# Mutating a nanobody against the ADP-ribose pyrophosphatase YjhB

Target, the NUDIX-family enzyme YjhB from Saccharothrix: MGNPADRFATPRMAAGALFVDGDRVLMVRKTYGERWDLPGGYVDSGESPAAACRREIAEELGLDRQVVKPLVIDWAPWDSEGDKILWIFDCGPLGEDAQHIRLDPAELDHWAWVPIDAVADHAIPRLARRIRHAYDAYRSSQTVYLEHGELPASTTP

Starting nanobody, numbered sequentially rather than by an antibody scheme: QVQLVESGGGLVQAGGSLRLSCAASGFIFSDYNFYWYRQAPGKEREWVAAIYGSDGRTRYADSVKGRFTISRDNAKNTVYLQMNSLKPEDTAVYYCNVRRGVGFTGGPKYWGQGTQVTVSA

The predicted pose of the binder on its target:
Amino acid sequence: MGNPADRFATPRMAAGALFVDGDRVLMVRKTYGERWDLPGGYVDSGESPAAACRREIAEELGLDRQVVKPLVIDWAPWDSEGDKILWIFDCGPLGEDAQHIRLDPAELDHWAWVPIDAVADHAIPRLARRIRHAYDAYRSSQTVYLEHGELPASTTP
Amino acid sequence: QVQLVESGGGLVQAGGSLRLSCAASGFIFSDYNFYWYRQAPGKEREWVAAIYGSDGRTRYADSVKGRFTISRDNAKNTVYLQMNSLKPEDTAVYYCNVRRGVGFTGGPKYWGQGTQVTVSA
Repeated sequence: MGNPADRFATPRMAAGALFVDGDRVLMVRKTYGERWDLPGGYVDSGESPAAACRREIAEELGLDRQVVKPLVIDWAPWDSEGDKILWIFDCGPLGEDAQHIRLDPAELDHWAWVPIDAVADHAIPRLARRIRHAYDAYRSSQTVYLEHGELPASTTP
Repeated sequence: QVQLVESGGGLVQAGGSLRLSCAASGFIFSDYNFYWYRQAPGKEREWVAAIYGSDGRTRYADSVKGRFTISRDNAKNTVYLQMNSLKPEDTAVYYCNVRRGVGFTGGPKYWGQGTQVTVSA
């Protein structure tokens, strides 16, 4: 007889930060592989997804930012990690704080405002889909549920 | 289960050398980036060196460049930090850190328990 708690999902979670400036979003470039990403990372034990987002902004950008609200919740399990939920949060405008970004030199070597229509040139397809959905949700003041970076089939016409 | 165990710390005179080891288990060693960080009492943890899984490239903080060398031995699942020409300001707890990537699409970060390095004048 297994432990009753074993029948409950225990997904890992990650949180990403969306900063919007007009039609552009903030992206960061990794020092290895030259891949672009959102600021963010995994949610630690005992930490909420919003708290993780704020902590990762401080670690990766050197900024203390409030998290406004979730934009994307994405059920995105991965074979090597099991069940997984991804969060993207609206983190508000940066304004003058962009001048104070301090990247972690071990991890990140560049940041940029990337036009939403150019995100697919920077990010792998699944990340680009999530960022597009997050941006659209930001513009409509909504939160969207995704699976693997796409609207679930039951929500398409 | 990911585990990182540092060893090789100790007391050494200025100008001396130490070799730190980080024995890793619980993941595919070659896919991950490895980092050494250090933290002196009363100071923030600072990055020291990196070796990347994707291309094996190494990078170093300016304060240790030319004196420290990071390397990896895939057969032993171990990362090393060779520290030469040690100075009193190198005194710190040294931490091994591993992750598959950074940022939103990165993997989880794992830390070792740390090993003390003390450099006497």

All structures and binding effects described here were computed, not observed in experiments.

Trial 1. With R57T in CDR2 and G103S in CDR3, the binder was predicted to bind less tightly than the starting design, which remained the incumbent. Arg57 had hydrogen-bonded to the backbone of target Thr31, and the Gly103 backbone to target Glu60. The variant could not be placed reliably. Threonine may have lacked the reach, or serine the room.

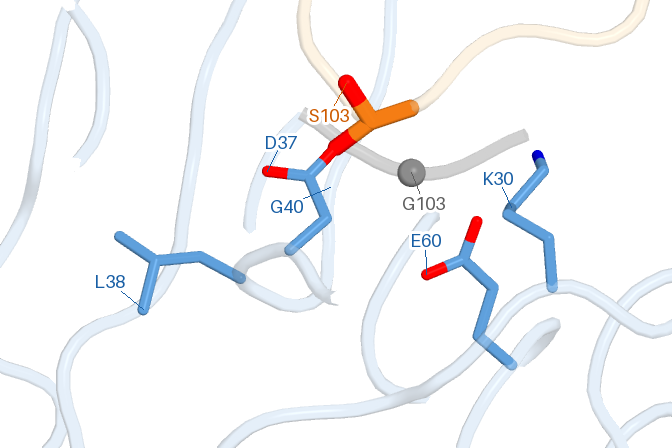
G103S near target Lys30, Asp37 and Glu60, with the old side chain gray, the new one orange and target residues blue, as in all close-ups. Dashes in these pictures mark polar contacts in a single prediction; the discussion ignores those that don't recur across predictions.

Trial 2. For predicted binding, G101W and P108Y in CDR3 were together highly detrimental. Gly101 had only grazed target Tyr32, while Pro108 had rested against target Tyr42. No dependable model of the complex emerged. Glycine and proline often set a loop's shape, so bulky aromatics may have distorted CDR3.

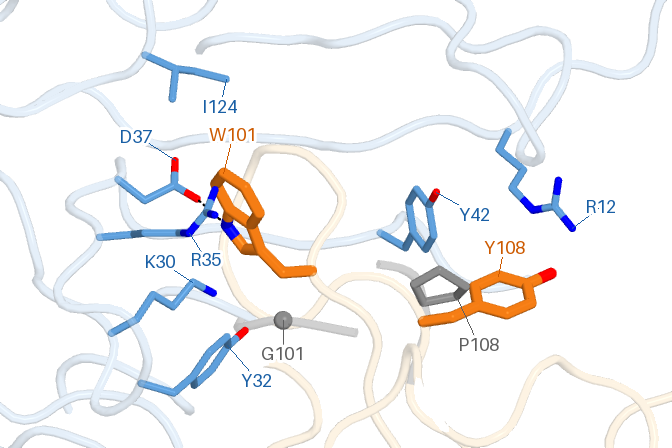
G101W and P108Y, with target residues including Tyr32 and Tyr42.

Trial 3. Predicted binding after V102K and T105S in CDR3 was far worse than the incumbent's. Val102 had packed against target Lys30, Glu60 and Glu107, while Thr105 had hydrogen-bonded to target Lys30 and Asp37 and touched Leu127. The new binding mode was uncertain. Both mutations removed a compact, branched side chain, perhaps loosening the fit, but their effects could not be separated.

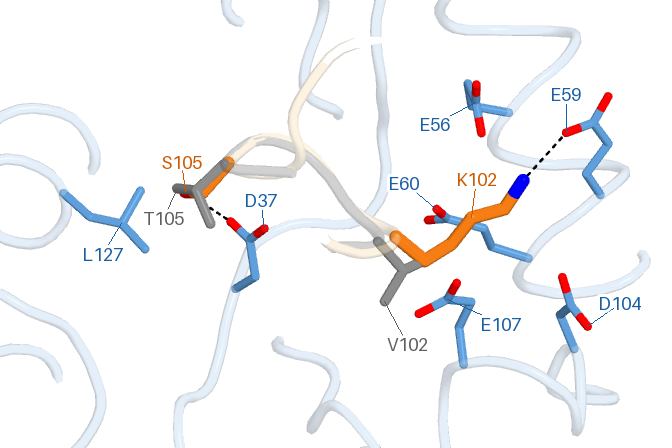
V102K and T105S, with target Asp37, Glu60, Glu107 and Leu127 among those shown.

Trial 4. With G103L and G107R in CDR3, the binder was expected to bind much less tightly. Gly103 had bonded to target Glu60 through its backbone, and Gly107 had brushed target Tyr42. The variant found no convincing position, possibly because one or both sites lacked space for a large side chain.

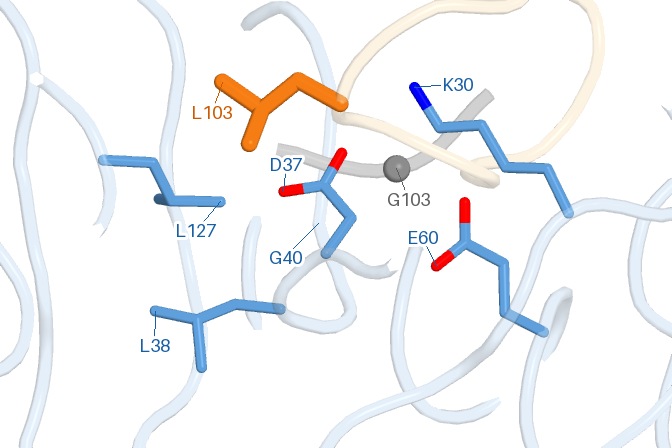
G103L laid onto the earlier design's pose, near target Lys30, Asp37 and Glu60.

Trial 5. As far as predicted binding went, Y52V in CDR2 was about neutral, and it was not kept. Valine still packed against target Tyr32 but lacked the tyrosine's hydrogen bonds to target Thr31 and the Ala106 backbone. Binder Arg57 and Arg59 gained bonds to the backbones of target Tyr32 and Ala106, respectively, which may have compensated.

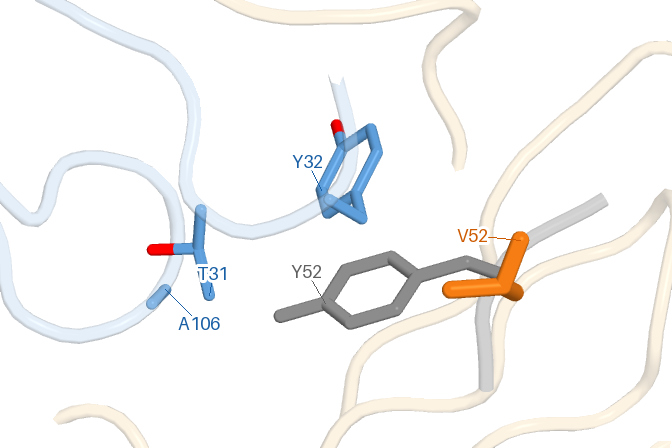
Y52V beside target Thr31, Tyr32 and Ala106.

Trial 6. Modelled binding after Y52E in CDR2 and V102D in CDR3 fell far below the incumbent's. The tyrosine had engaged target Thr31, Tyr32 and Ala106, and the valine had lain against target Lys30, Glu60 and Glu107. No trustworthy pose was obtained. Aspartate beside those glutamates could have been repelled, though Y52E may also have contributed.

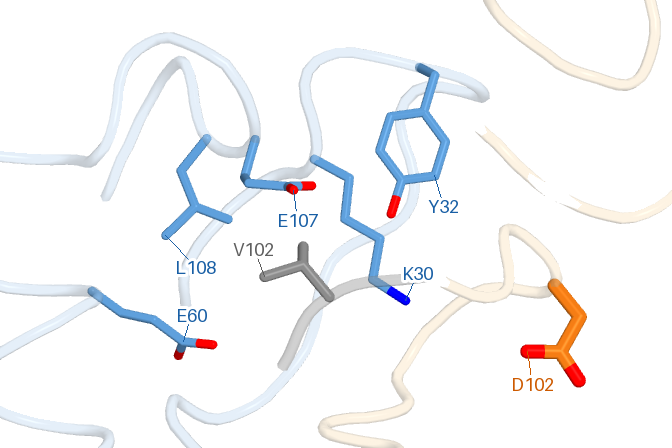
V102D laid onto the earlier design's pose, near target Lys30, Glu60 and Glu107.

Trial 7. With Y32H in its CDR1, the binder was predicted to bind more tightly, and this variant became the incumbent. Neither the old tyrosine nor the new histidine touched the target consistently. Binder Tyr52 gained packing against target Thr31, while binder Arg99 stopped packing against target Glu107 but kept its salt bridge. These shifts did not clearly explain the gain, which may have been indirect.

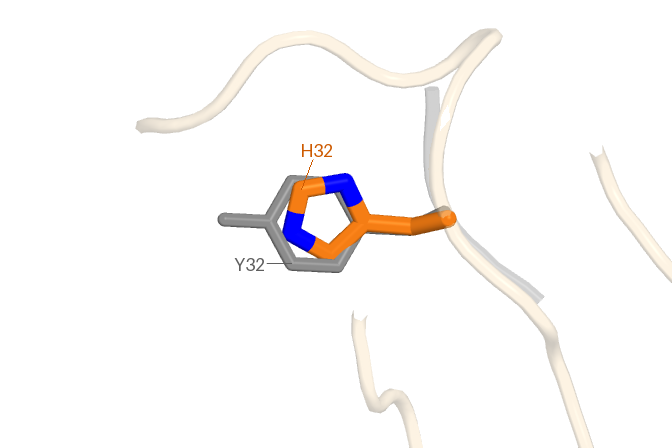
The binder's Y32H, with no target residue close enough to draw.

Trial 8. In terms of computed binding, G101I in CDR3 was strongly detrimental. The glycine had made only glancing contact with target Tyr32, and the isoleucine variant could not be positioned with confidence. Together with trial 2, this suggested that the loop needed glycine's flexibility or small size here.

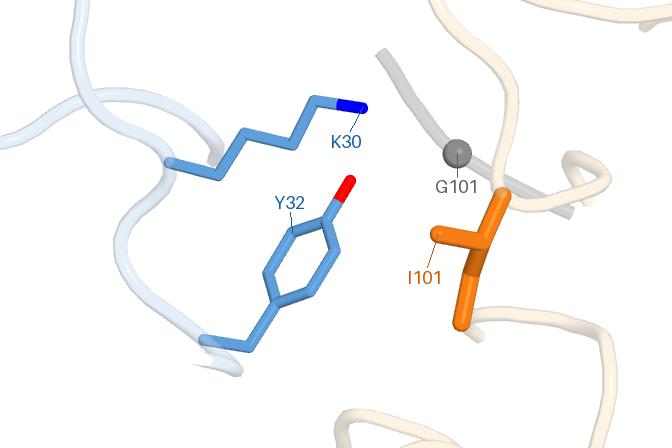
G101I laid onto the earlier design's pose, beside target Lys30 and Tyr32.

Trial 9. Predicted binding after T105Y in CDR3 was worse than the incumbent's. Tyrosine kept the backbone bond to target Asp37, packed against target Ile124, Leu127 and Arg130, and hydrogen-bonded to Arg130. However, threonine's side-chain bonds to target Lys30 and Asp37 disappeared. Those short polar links were apparently worth more than the added surface.

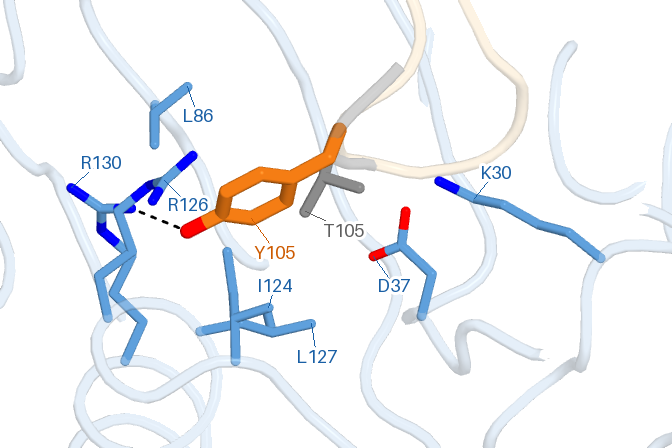
T105Y with target Lys30, Asp37, Ile124, Leu127 and Arg130.

Trial 10. With F104P in CDR3, the modelled binder held the target less tightly. Phenylalanine had filled a hydrophobic pocket of target Ala15, Gly16, Leu38, Leu86, Ile88 and Leu127, its backbone bonding to Asp37 and Leu38. Proline, smaller and without a backbone NH, touched only Leu86. Binder Gly103 and Thr105 also lost their respective bonds to target Glu60 and Lys30, suggesting that Phe104 had anchored its neighbors.

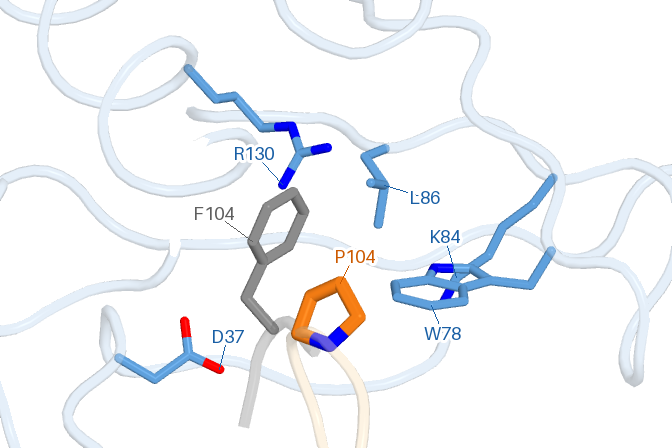
F104P with the old binder laid onto the new pose, near target Asp37 and Leu86.

Trial 11. For predicted binding, G107D in CDR3 was very unfavorable. Glycine had skimmed target Tyr42, whereas aspartate placed a negative charge near target Glu81. Binder Arg100 lost its salt bridge to that glutamate, and binder Tyr52 its hydrogen bond to target Thr31. Repulsion probably contributed, although crowding may have mattered too.

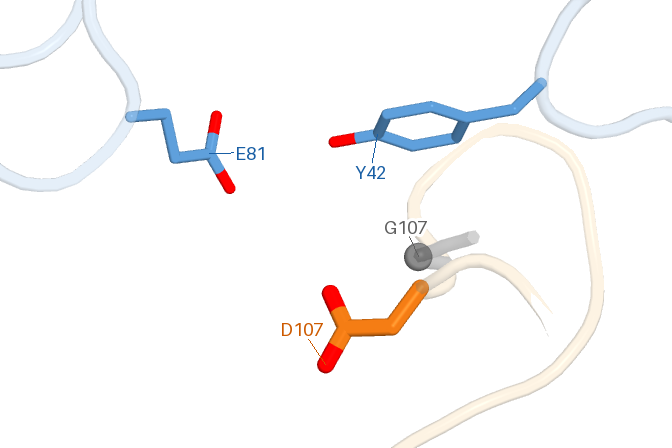
G107D with target Tyr42 and Glu81.

Trial 12. Computed binding after Y52V, now on the His32 background, was worse than the incumbent's. Valine again kept only the packing against target Tyr32, losing the contacts with target Thr31 and Ala106. Other binder residues gained contacts, but the replacement hydrogen bonds of trial 5 did not appear. That may explain why the same mutation fared differently in a new context.

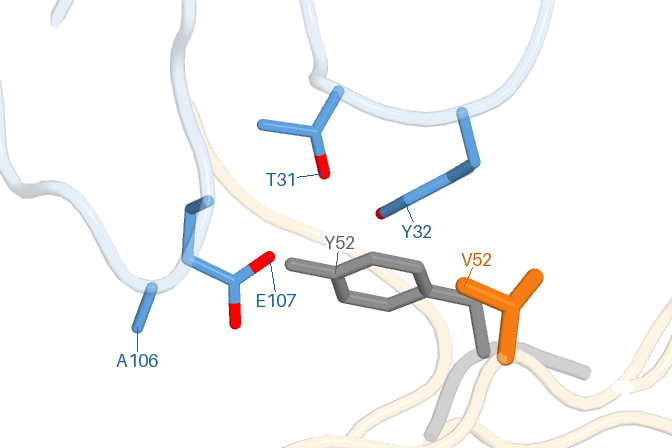
Y52V with target Thr31, Tyr32, Ala106 and Glu107.

Trial 13. With S54D in CDR2 and R99Y in CDR3, the binder was predicted to bind far less tightly. Asp54 packed against target Tyr32, which serine had hardly reached. Tyr99 replaced arginine's salt bridge to target Glu107 with a hydrogen bond, and binder Tyr52 lost its bond to target Thr31. The missing charge pair was a plausible cause, but neither mutation was tested alone.

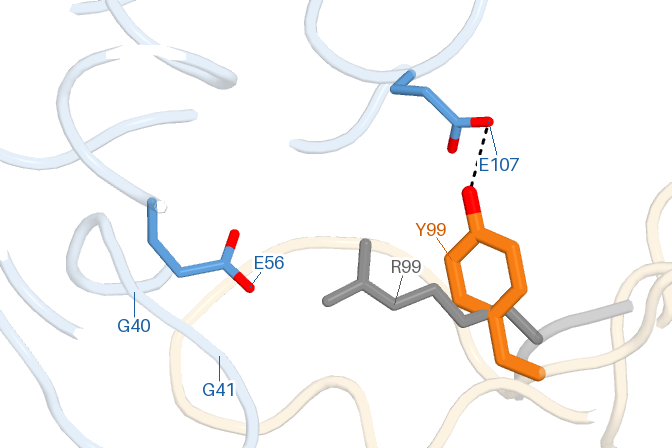
R99Y with target Gly40, Gly41, Glu56 and Glu107.

Trial 14. As far as modelled binding went, G107L in CDR3 was severely detrimental. Glycine had sat at the edge of target Tyr42, and with leucine no reliable arrangement was found. Since leucine is uncharged, this pointed to bulk or loop geometry as a constraint here.

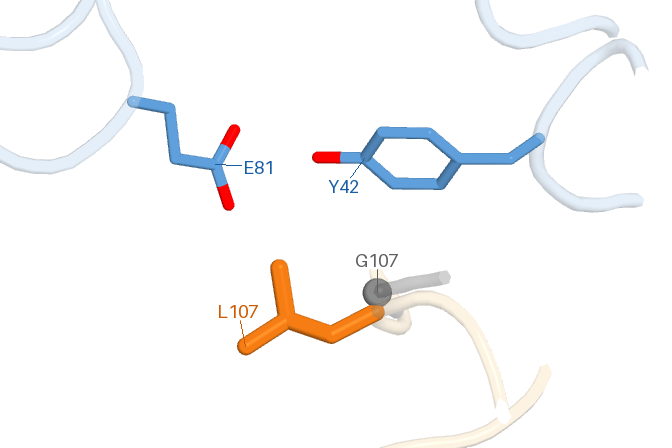
G107L near target Tyr42 and Glu81.

Trial 15. Predicted binding after G103R in CDR3 was much worse than the incumbent's. Glycine's backbone had bonded to target Glu60, but despite arginine's complementary charge, the variant's pose was unresolved. Serine and leucine had also appeared here in weaker variants, consistent with a position that had little room for any side chain.

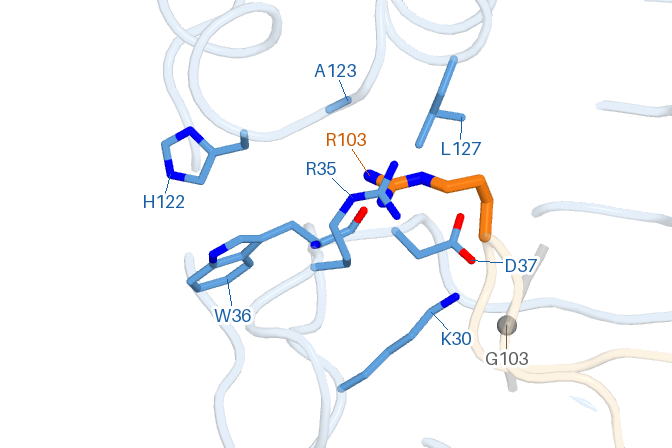
G103R laid onto the earlier design's pose, near target Lys30, Asp37 and Leu127.

Trial 16. With F104Y in CDR3, the binder was expected to bind less tightly. Tyrosine stayed in the pocket and kept the backbone bonds to target Asp37 and Leu38. It lost target Leu86 but reached Ala14, Trp87 and Arg130, and added hydrogen bonds to the backbones of target Gly40 and Trp87. The extra contacts did not account for the decline; burying a hydroxyl in this nonpolar site may have cost more than it returned.

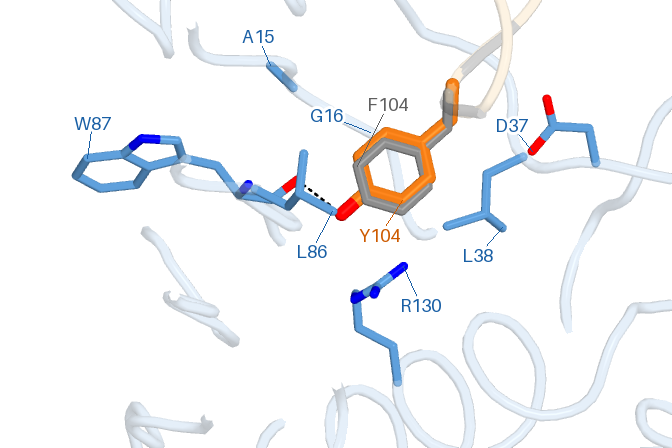
F104Y among target Ala15, Gly16, Leu38, Leu86 and Trp87.

Trial 17. For computed binding, N33D in CDR1 was highly detrimental. Asparagine had packed against target Tyr32, and the aspartate variant gave no credible pose. The two side chains are nearly the same shape, so the new charge or the lost hydrogen-bond donor was the likely problem.

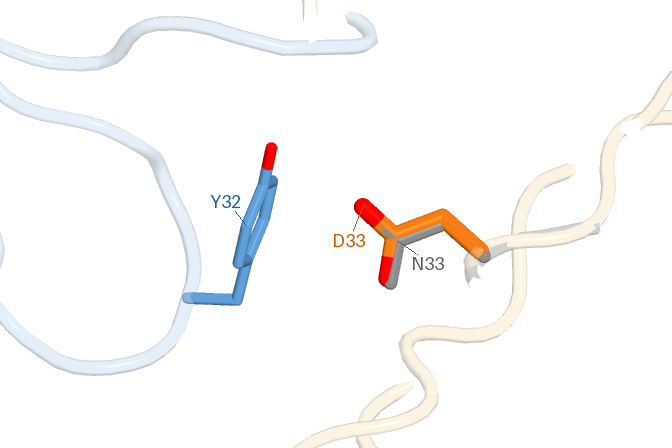
N33D laid onto the earlier design's pose, beside target Tyr32.

Trial 18. Predicted binding after D55G in CDR2 and G107S in CDR3 was better than the incumbent's, and both mutations were kept. Asp55 had grazed target Tyr32 and Gly33, whereas glycine made no lasting contact. Ser107, like the glycine before it, only brushed target Tyr42. The contacts left the gain unexplained, and neither mutation could be credited alone, though serine was evidently small enough to be accommodated.

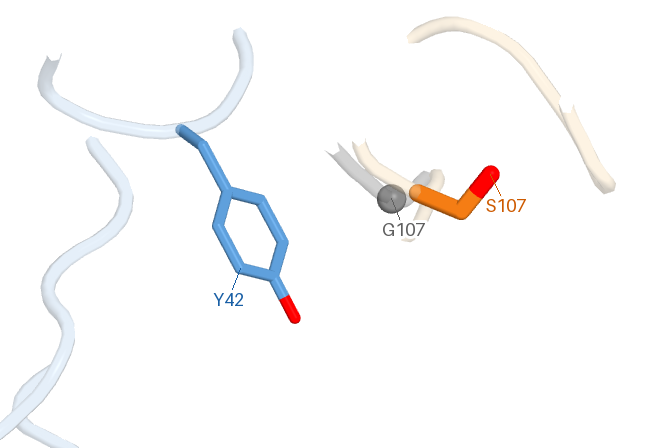
G107S beside target Tyr42.

The best design overall came from trial 18 and carried Y32H, D55G and G107S. It was predicted to bind far better than the starting design, with moderate confidence in the modelled interface.

Final sequence: QVQLVESGGGLVQAGGSLRLSCAASGFIFSDHNFYWYRQAPGKEREWVAAIYGSGGRTRYADSVKGRFTISRDNAKNTVYLQMNSLKPEDTAVYYCNVRRGVGFTGSPKYWGQGTQVTVSA

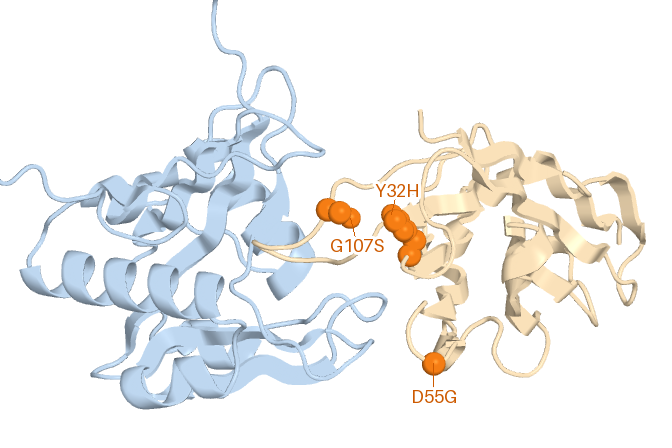
The final complex, with the target pale blue, the binder pale orange and side chains that differ from the start as orange spheres.

Against this target, the predictions favored an interface centered on CDR3. Binder position 104 did best with phenylalanine, a wholly nonpolar ring in the pocket around target Leu38, Leu86, Ile88 and Leu127. Position 105 favored threonine, a short hydrogen-bonding partner for target Lys30 and Asp37. Compact Val102, Pro108 against target Tyr42, and positively charged Arg99 facing target Glu107 also seemed worth keeping, though they were only changed in pairs of mutations.

Outside CDR3, the models favored neutral Asn33 against target Tyr32 and, with binder His32 present, Tyr52 bonding to target Thr31 and Ala106. Binder Tyr35, Trp47, Arg59 and Lys109 also contacted the target but were never varied.

The predictions argued against replacing binder Gly101 or Gly103, against bulk at 105 or 107, and against aspartate at 33 or 107. The predicted gains came from mutations at positions with little or no target contact, which left the central side chains intact.